Side-chain changes in a nanobody modelled against a fimbrial protein

The target was a fimbrial protein from Photobacterium leiognathi, or possibly one domain of it.

Target sequence: MKKTSININFENCSESIESVKLKLSGNPDTIDSNTLLVNGDKYMGFSILFLTLDDEQLNLNGDAKVINFNDGKDKSITFSASLNQTTLDVSEGAFSARATFEVEYQ

Its site combined strand residues (L49, L51 and S82 to Q85) with loop residues, including M1, K3, I31, D32 and the stretch D54, D55, E56, Q57. It therefore offered both hydrophobic surface and acidic groups. The binder was a 125-residue nanobody whose three variable loops, CDR1, CDR2 and CDR3, faced this site.

Starting nanobody: QVQLVESGGGSVQAGGSLRLSCAASGSTIPIKIWGWFRQAPGKEREGVAALDAFFGTTYYADSVKGRFTVSLDNAKNTVYLQMNSLKPEDTALYYCAANTRMAKGPLRESAYDYWGQGTQVTVSA

Computed backbone of the complex, before any changes:
């Protein structure tokens, strides 16, 4: 499966802050409820799985997870999304999905 | 609920080969990672090999690299561990492990929610 990176930059952040707690919220998939439901003309047979850089699953609507800022000067975090097959056959076509990301500075 | 059943353990002389199998049942979603662990008497259980079925990556402990090969038959929902050039120090109870979630550290026990009962491998000098 291919991964898509999601980068969040934090501006005007205190230099003493080194990490955030990240919580994901959204409509859960009907088959794999820890992953994000995609909306299409019908059930698509896949969902969106979010992962840390270490490929650890970020559960939808689960406990917040501590994410360290990326190496370097910028205060930023990176995580990823991947299509997650939930049925043997998947549908083609347009789809959309919506998730809310909440962060708490550490 | 995922159930895992190992088979293929037994006794072999040093230098020999064995192939372990682990069949999974009861999962409503695909297994994303598979692991093989072993525990020798008086030692902690250690990760031996793992297969990330989601991204297609294999992992091996240094002590078995080049001798053991992990593989997967998706149609049978079965993971295998081919063990070649076996040594007496490979003697252990071998466990199959699996998860339907991604977790970091595929050779760590914490990556796995589901475990088999284990199959004994004995390698005589």
């Amino acid at each position: 499966m291919k991964k898509t990176s999601i980068n969040i930059n934090f501006e005007n952040c205190s230099e003493s802050i080194e990490s955030v707690k990240l919580k994901l919220s959204g409509n859960p998939d009907t088959i794999d409820s820890n992953t994000l439901l995609v909306n299409g003309d019908k059930y698509m047979g896949f969902s969106i799985l979010f992962l840390t850089l270490d490929d650890e699953q970020l559960n939808l609507n689960g406990d917040a997870k501590v994410i360290n800022f990326n190496d370097g000067k910028d205060k930023s975090i990176t995580f990823s999304a991947s299509l997650n097959q939930t049925t043997l056959d998947v549908s083609e076509g347009a789809f959309s999905a919506r998730a809310t990301f909440e962060v708490e500075y550490q | 609920q995922v159930q895992l059943v190992e088979s293929g353990g037994g006794s072999v002389q040093a230098g020999g080969s064995l192939r372990l199998s682990c069949a999974a049942s009861g999962s409503t979603i695909p297994i994303k990672i598979w692991g093989w662990f072993r525990q020798a008497p008086g030692k902690e259980r250690e990760g031996v090999a793992a297969l990330d079925a989601f991204f297609g990556t294999t992992y091996y402990a240094d002590s078995v690299k080049g001798r053991f090969t992990v593989s997967l038959d998706n149609a049978k929902n079965t993971v295998y561990l081919q063990m070649n050039s076996l040594k007496p120090e490979d003697t252990a109870l071998y466990y199959c492990a699996a998860n339907t979630r991604m977790a970091k550290g595929p050779l760590r026990e914490s990556a796995y929610d589901y475990w088999g009962q284990g199959t004994q491998v004995t390698v005589s000098a």

None of these nanobodies was made or tested, so every structure and binding effect described here is a prediction. Residues are numbered sequentially along each chain, not by an antibody scheme. All changes were to the nanobody, and each design was built from and compared with the incumbent, the best design up to that point.

Design 1 combined I29V in CDR1 with R101S in CDR3. I29 had rested against target I31 and D32, and R101 against target Q57. The pair was predicted to weaken binding greatly. The variant could not be placed reliably on the target, so its contacts were unknown. Both side chains became smaller, and lost surface contact was a plausible cause.

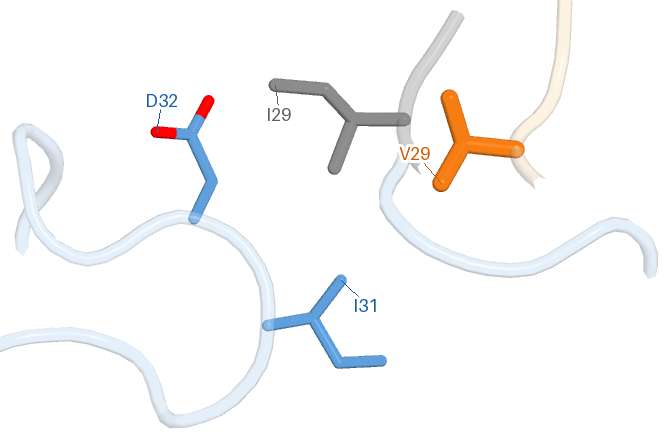
I29V beside target I31 and D32, with the old side chain gray, the new one orange and target residues blue. Dashes in these pictures mark polar contacts in a single prediction; the description keeps to bonds found in a majority of the models.

Design 2 made I29F and, in CDR2, F55L. I29 lay by target I31 and D32, while F55 covered target M1, K3, L51 and D55. Predicted binding fell sharply, and no dependable bound structure emerged. A ring may have been too bulky at position 29, but the two effects could not be separated.

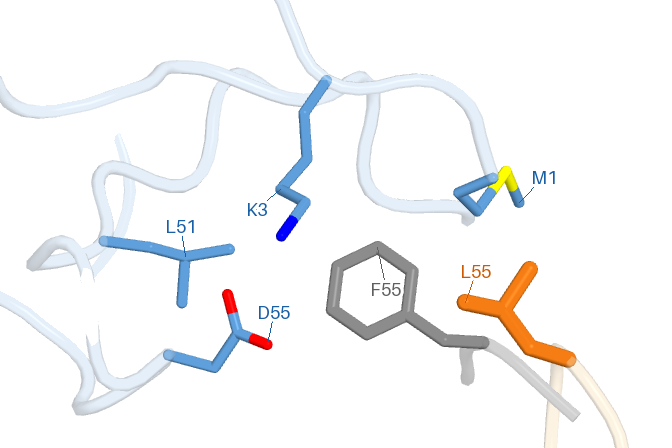
F55L overlaid on the earlier pose, with target M1, K3, L51 and D55.

Design 3 carried I29L, F54H and A103D. I29 met target I31 and D32, and A103 grazed target D55 and E56. F54, in CDR2, lay against target M1, L49 and S82, and its backbone hydrogen-bonded to that of M1. These changes were predicted to weaken binding severely, leaving the pose uncertain. Histidine is more polar than phenylalanine, and aspartate brought negative charge toward an acidic loop; either could have been costly.

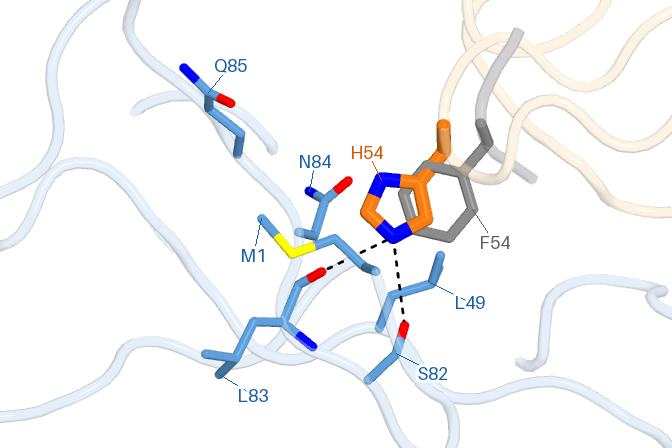
F54H with target M1, L49 and S82 to Q85.

Design 4 introduced P30Q, A103R and K104Y. P30 had only brushed target Q85, A103 had brushed target D55 and E56, and K104 had leaned on target D54. The prediction was for much weaker binding, without a trustworthy pose. Removing proline may have loosened CDR1, or the large new side chains may have crowded the acidic loop.

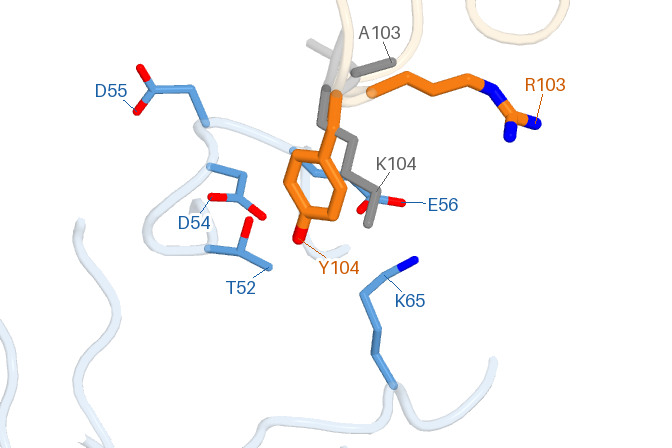
K104Y and A103R overlaid on the earlier pose, near target D54, D55 and E56.

Design 5 paired T28V with K104H. T28, in CDR1, had made marginal contact with target I31, and K104 had touched target D54. This was predicted to weaken binding, though less drastically than the preceding designs. The binding geometry remained unresolved. A mostly neutral ring may have suited the aspartate poorly, although the lost threonine hydroxyl could also have mattered.

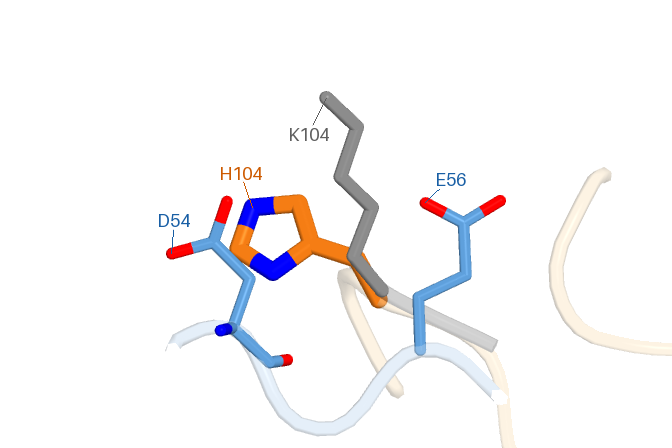
K104H beside target D54 and E56.

In design 6 the changes were K32V and F54E. The nanobody's K32, in CDR1, had formed a salt bridge with target D32 and a hydrogen bond with target N84, while F54 had covered target M1, L49 and S82. A large loss of binding was predicted, and the complex could not be modelled with confidence. Valine can make neither of lysine's polar interactions, and burying glutamate against hydrophobic residues usually costs energy, so both changes were suspect.

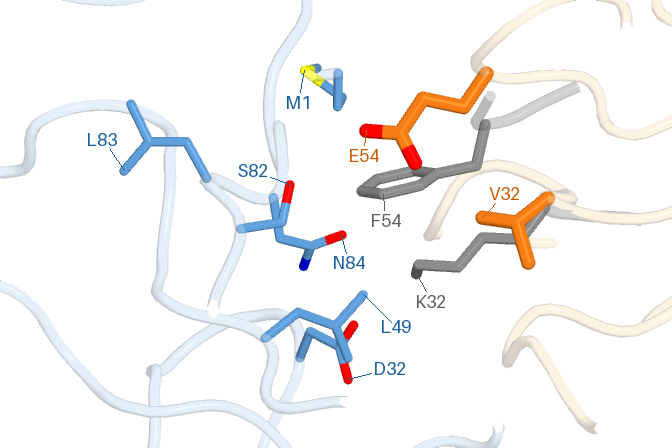
F54E and K32V overlaid on the earlier pose, with target M1, D32, L49 and N84.

Design 7 joined F54T to K104F, altering the residue over target M1, L49 and S82 and the one beside target D54. Together they were predicted to weaken binding substantially. No reliable pose was found. Threonine probably covered too little of the hydrophobic patch, and phenylalanine offered the aspartate no conventional hydrogen bond.

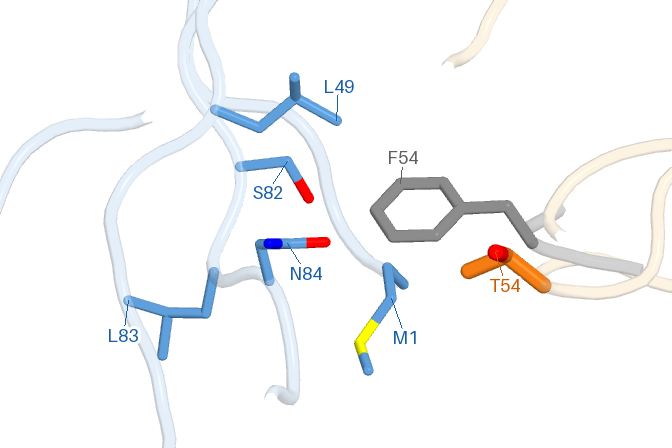
F54T overlaid on the earlier pose, with target M1, L49, S82 and N84.

Design 8 altered CDR3 with R101T and K104R, where the old residues had touched target Q57 and D54 respectively. Modelled binding dropped steeply, with no credible placement. Because arginine preserved the positive charge at position 104, that charge was apparently not enough to hold this variant on the target. The contacts gave no further explanation.

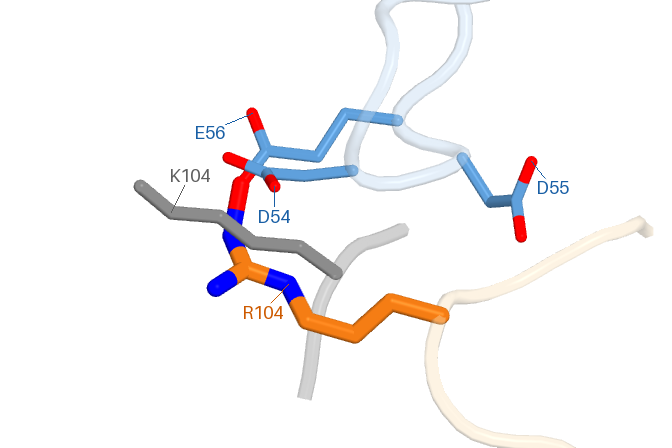
K104R with target D54, D55 and E56.

Design 9 contained F55W and K104F. F55 had sat among target M1, K3, L51 and D55, and K104 next to target D54. The combination was predicted to weaken binding heavily, and its pose was doubtful. Tryptophan may have outgrown the available space, but K104F, shared with design 7, could have accounted for the loss.

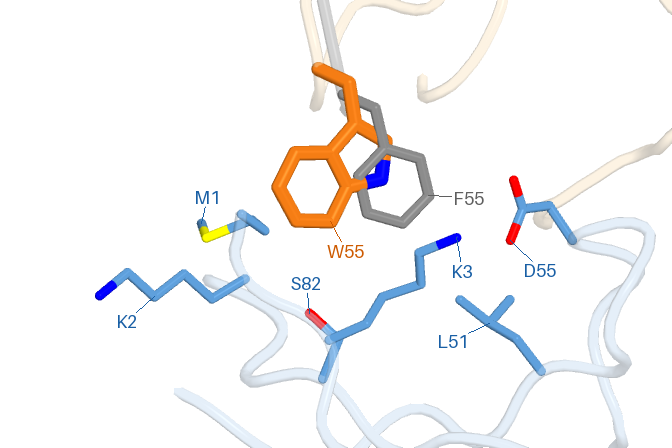
F55W overlaid on the earlier pose, among target M1, K3, L51 and D55.

Design 10 brought together K32N and R101L. K32 had bonded to target D32 and N84, and R101 had lain along target Q57. Binding was predicted to be far weaker, and no convincing complex formed, so the starting nanobody remained the incumbent. Asparagine is polar but short and uncharged, which suggested that position 32 needed lysine's reach or charge, although R101L clouded that inference.

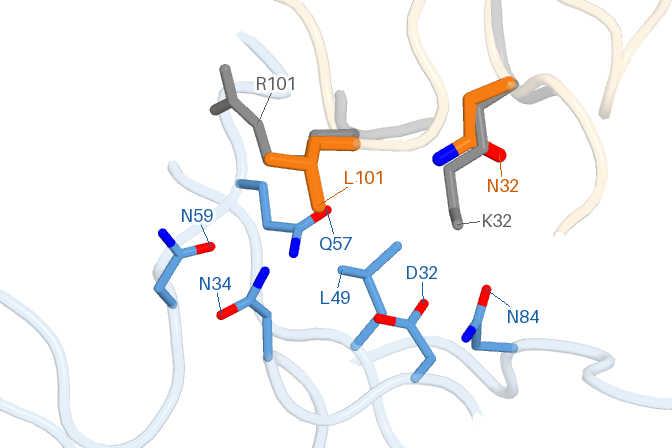
K32N and R101L overlaid on the earlier pose, with target D32, Q57 and N84.

Design 11 made D52N in CDR2 and M102V and A103S in CDR3. D52 had no persistent target contact. M102 had touched target L51, D55 and Q57 and hydrogen-bonded to Q57 through its backbone, while A103 had skimmed target D55 and E56. The set was predicted to strengthen binding greatly, and all three changes passed into the new incumbent.

V102 kept the L51 contact and the backbone bonds to Q57, and S103 formed a hydrogen bond with target E56. The unchanged K104 gained a salt bridge to target D54 and a backbone hydrogen bond to E56. Valine favors an extended backbone and may have helped align CDR3 with the target loop. N52 still made no steady contact, though it removed a negative charge from a binder facing an acidic site. No single change could be given the credit.

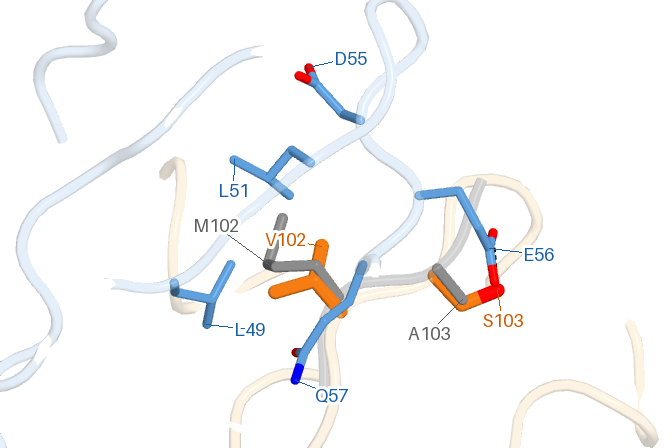
M102V and A103S with target L51, D55, E56 and Q57.

Design 12 applied N52S, S103A and K104L. N52 lacked a lasting contact, S103 bonded to target E56, and K104 engaged target D54 with its side chain and E56 with its backbone. A major weakening of binding was predicted, with no secure pose. Alanine and leucine removed the hydroxyl and amine that had faced the acidic loop, a likely source of the loss.

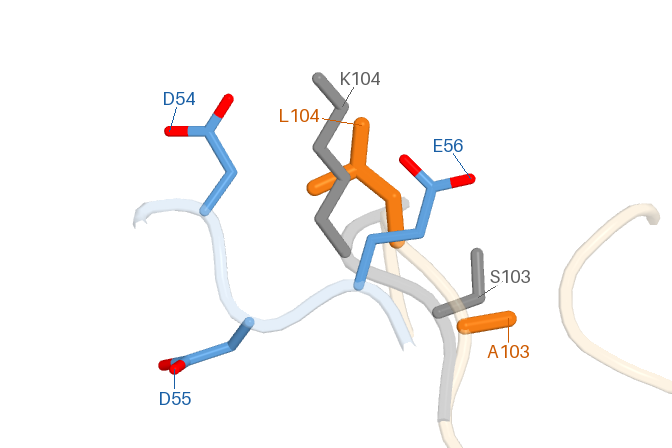
K104L and S103A beside target D54, D55 and E56.

Design 13 combined F54V with T100V. In the incumbent, F54 contacted target M1, L49, S82 and N84, whereas T100, in CDR3, just reached target Q57. These were predicted to weaken binding markedly, and the variant's position was uncertain. Since valine is also hydrophobic, the result hinted that position 54 needed a broad ring, although T100V may have contributed.

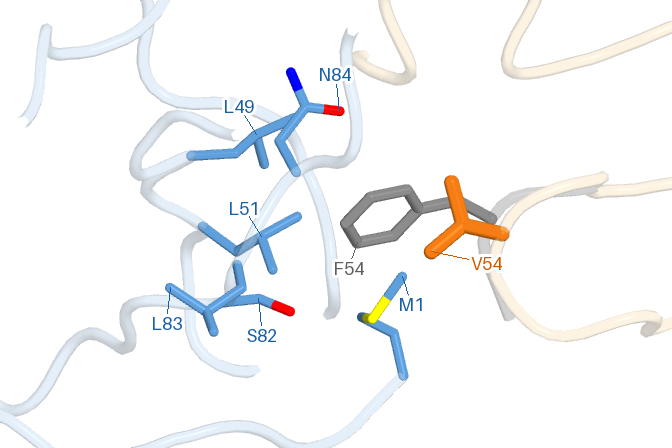
F54V overlaid on the earlier pose, with target M1, L49, S82 and N84.

Design 14 carried F55W and S103L. F55 still lay against target M1, K3, L51 and D55, and S103 still bonded to target E56. Predicted binding suffered badly, and no pose could be trusted. Both replacements added bulk, so crowding was a reasonable guess, and leucine also lacked serine's hydrogen-bonding group.

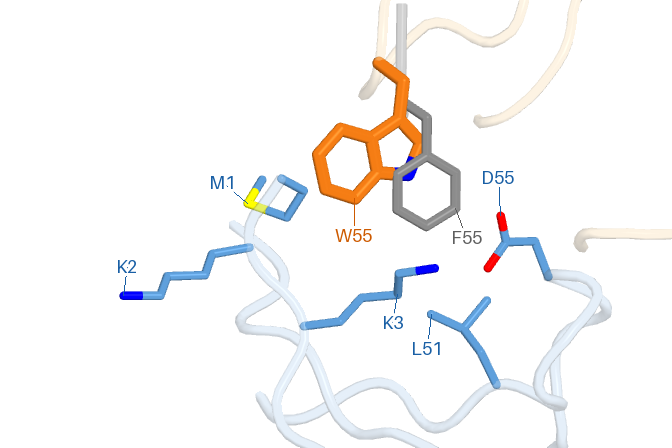
F55W overlaid on the earlier pose, near target M1, K3, L51 and D55.

Design 15 made R101T and K104N. By now R101 only grazed target E56, Q57 and N59, while K104 held its salt bridge to target D54 and its backbone bond to E56. The pair was predicted to strengthen binding, and both changes were kept in the new incumbent.

T101 settled against Q57. N104 hydrogen-bonded to the side chain and backbone of D54, lay against D54 and E56, and retained the backbone bond to E56. A short amide apparently fitted this loop well enough to make up for the salt bridge. R101T had also appeared in design 8, so its outcome seemed to depend on the partner at position 104, the changes from design 11, or both.

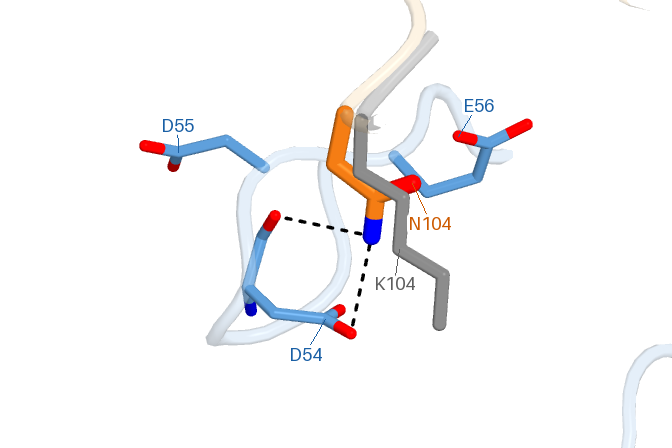
K104N with target D54, D55 and E56.

Design 16 paired F55L with E109P in CDR3. F55 had touched target M1, K3, L51 and D55, whereas E109 had no regular contact. Stronger binding was predicted, and this design became the incumbent with both changes.

L55 touched only M1 and D55, P109 stayed clear of the target, and the bond from S103 to target E56 disappeared. These contacts did not explain the gain. Proline may have stiffened CDR3, or losing glutamate may have eased repulsion from the acidic site. F55L was evidently tolerated here, which cast more suspicion on I29F in design 2, although the background differed.

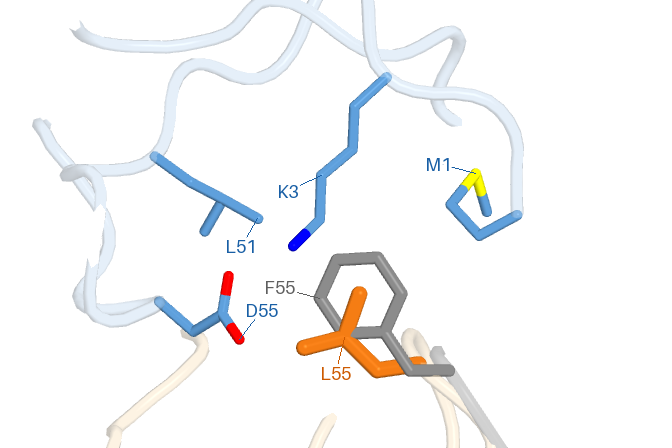
F55L with target M1, K3, L51 and D55.

Design 17 introduced I29V and I33A in CDR1 and N99R in CDR3. I29 rested on target D32, and neither I33 nor N99 touched the target consistently. The changes were predicted to weaken binding greatly, and no well-defined complex resulted. I29V recalled design 1, but the other changes might have disturbed the support for the loops.

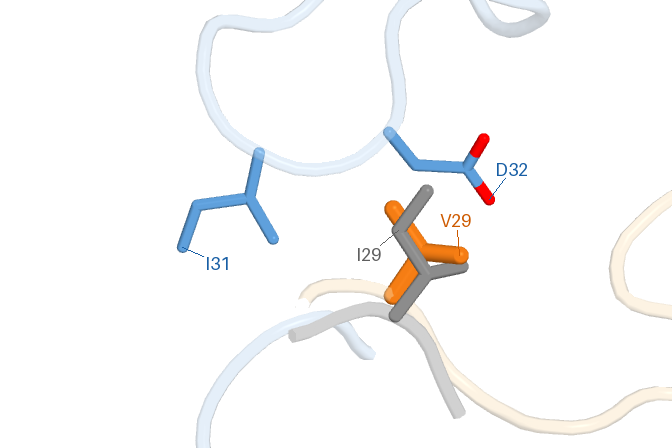
I29V overlaid on the earlier pose, beside target I31 and D32.

Design 18 made L55F and N104L. L55 had contacted target M1 and D55, and N104 had hydrogen-bonded to target D54 and E56. Far weaker binding was predicted, without a reliable pose. Phenylalanine at position 55 had been accommodated in earlier incumbents, making N104L the likelier cause. Leucine resembles asparagine in size, but its side chain cannot form hydrogen bonds.

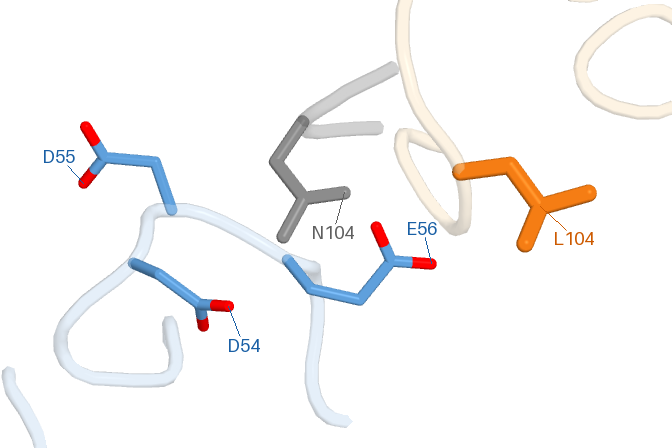
N104L overlaid on the earlier pose, with target D54, D55 and E56.

Design 16 was the best overall, carrying D52N, F55L, R101T, M102V, A103S, K104N and E109P. Its interface was modelled with confidence, and it was predicted to bind far more strongly than the starting nanobody.

Final nanobody: QVQLVESGGGSVQAGGSLRLSCAASGSTIPIKIWGWFRQAPGKEREGVAALNAFLGTTYYADSVKGRFTVSLDNAKNTVYLQMNSLKPEDTALYYCAANTTVSNGPLRPSAYDYWGQGTQVTVSA

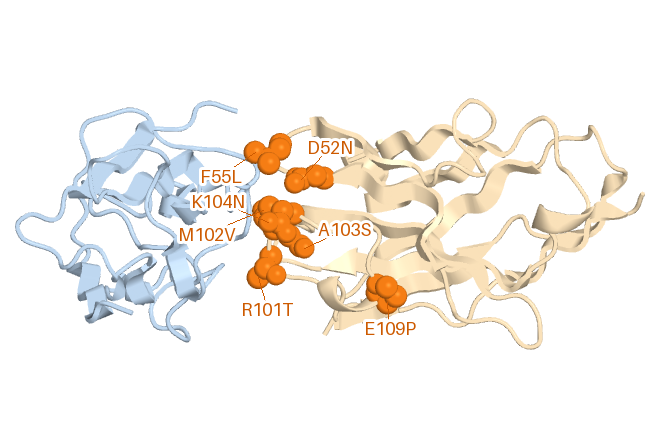
The final complex, with the target pale blue, the nanobody pale orange and side chains differing from the start as orange spheres.

The predictions favored a binder whose three loops shared the interface, though every design combined changes, so preferences at single positions remained inferences. In CDR1 they favored isoleucine at 29 against target D32, and lysine at 32 reaching target D32 and N84. In CDR2 they favored phenylalanine at 54 over target M1, L49, S82 and N84, with leucine or phenylalanine at 55 against target M1 and D55. In CDR3 they favored compact side chains: threonine at 101 beside target Q57, valine at 102 on target L51 with its backbone bonded to Q57, serine at 103, and asparagine at 104 bonded to target D54 and E56. Asparagine at 52 and proline at 109 accompanied predicted gains without steady target contact.

The changes to avoid, on these predictions, were replacing I29 or K32, putting smaller or polar residues at 54 or tryptophan at 55, and placing bulky or charged residues at 103 or hydrophobic or aromatic ones at 104. At the target's acidic loop, well-placed neutral hydrogen-bonding groups appeared to serve better than positive charge alone.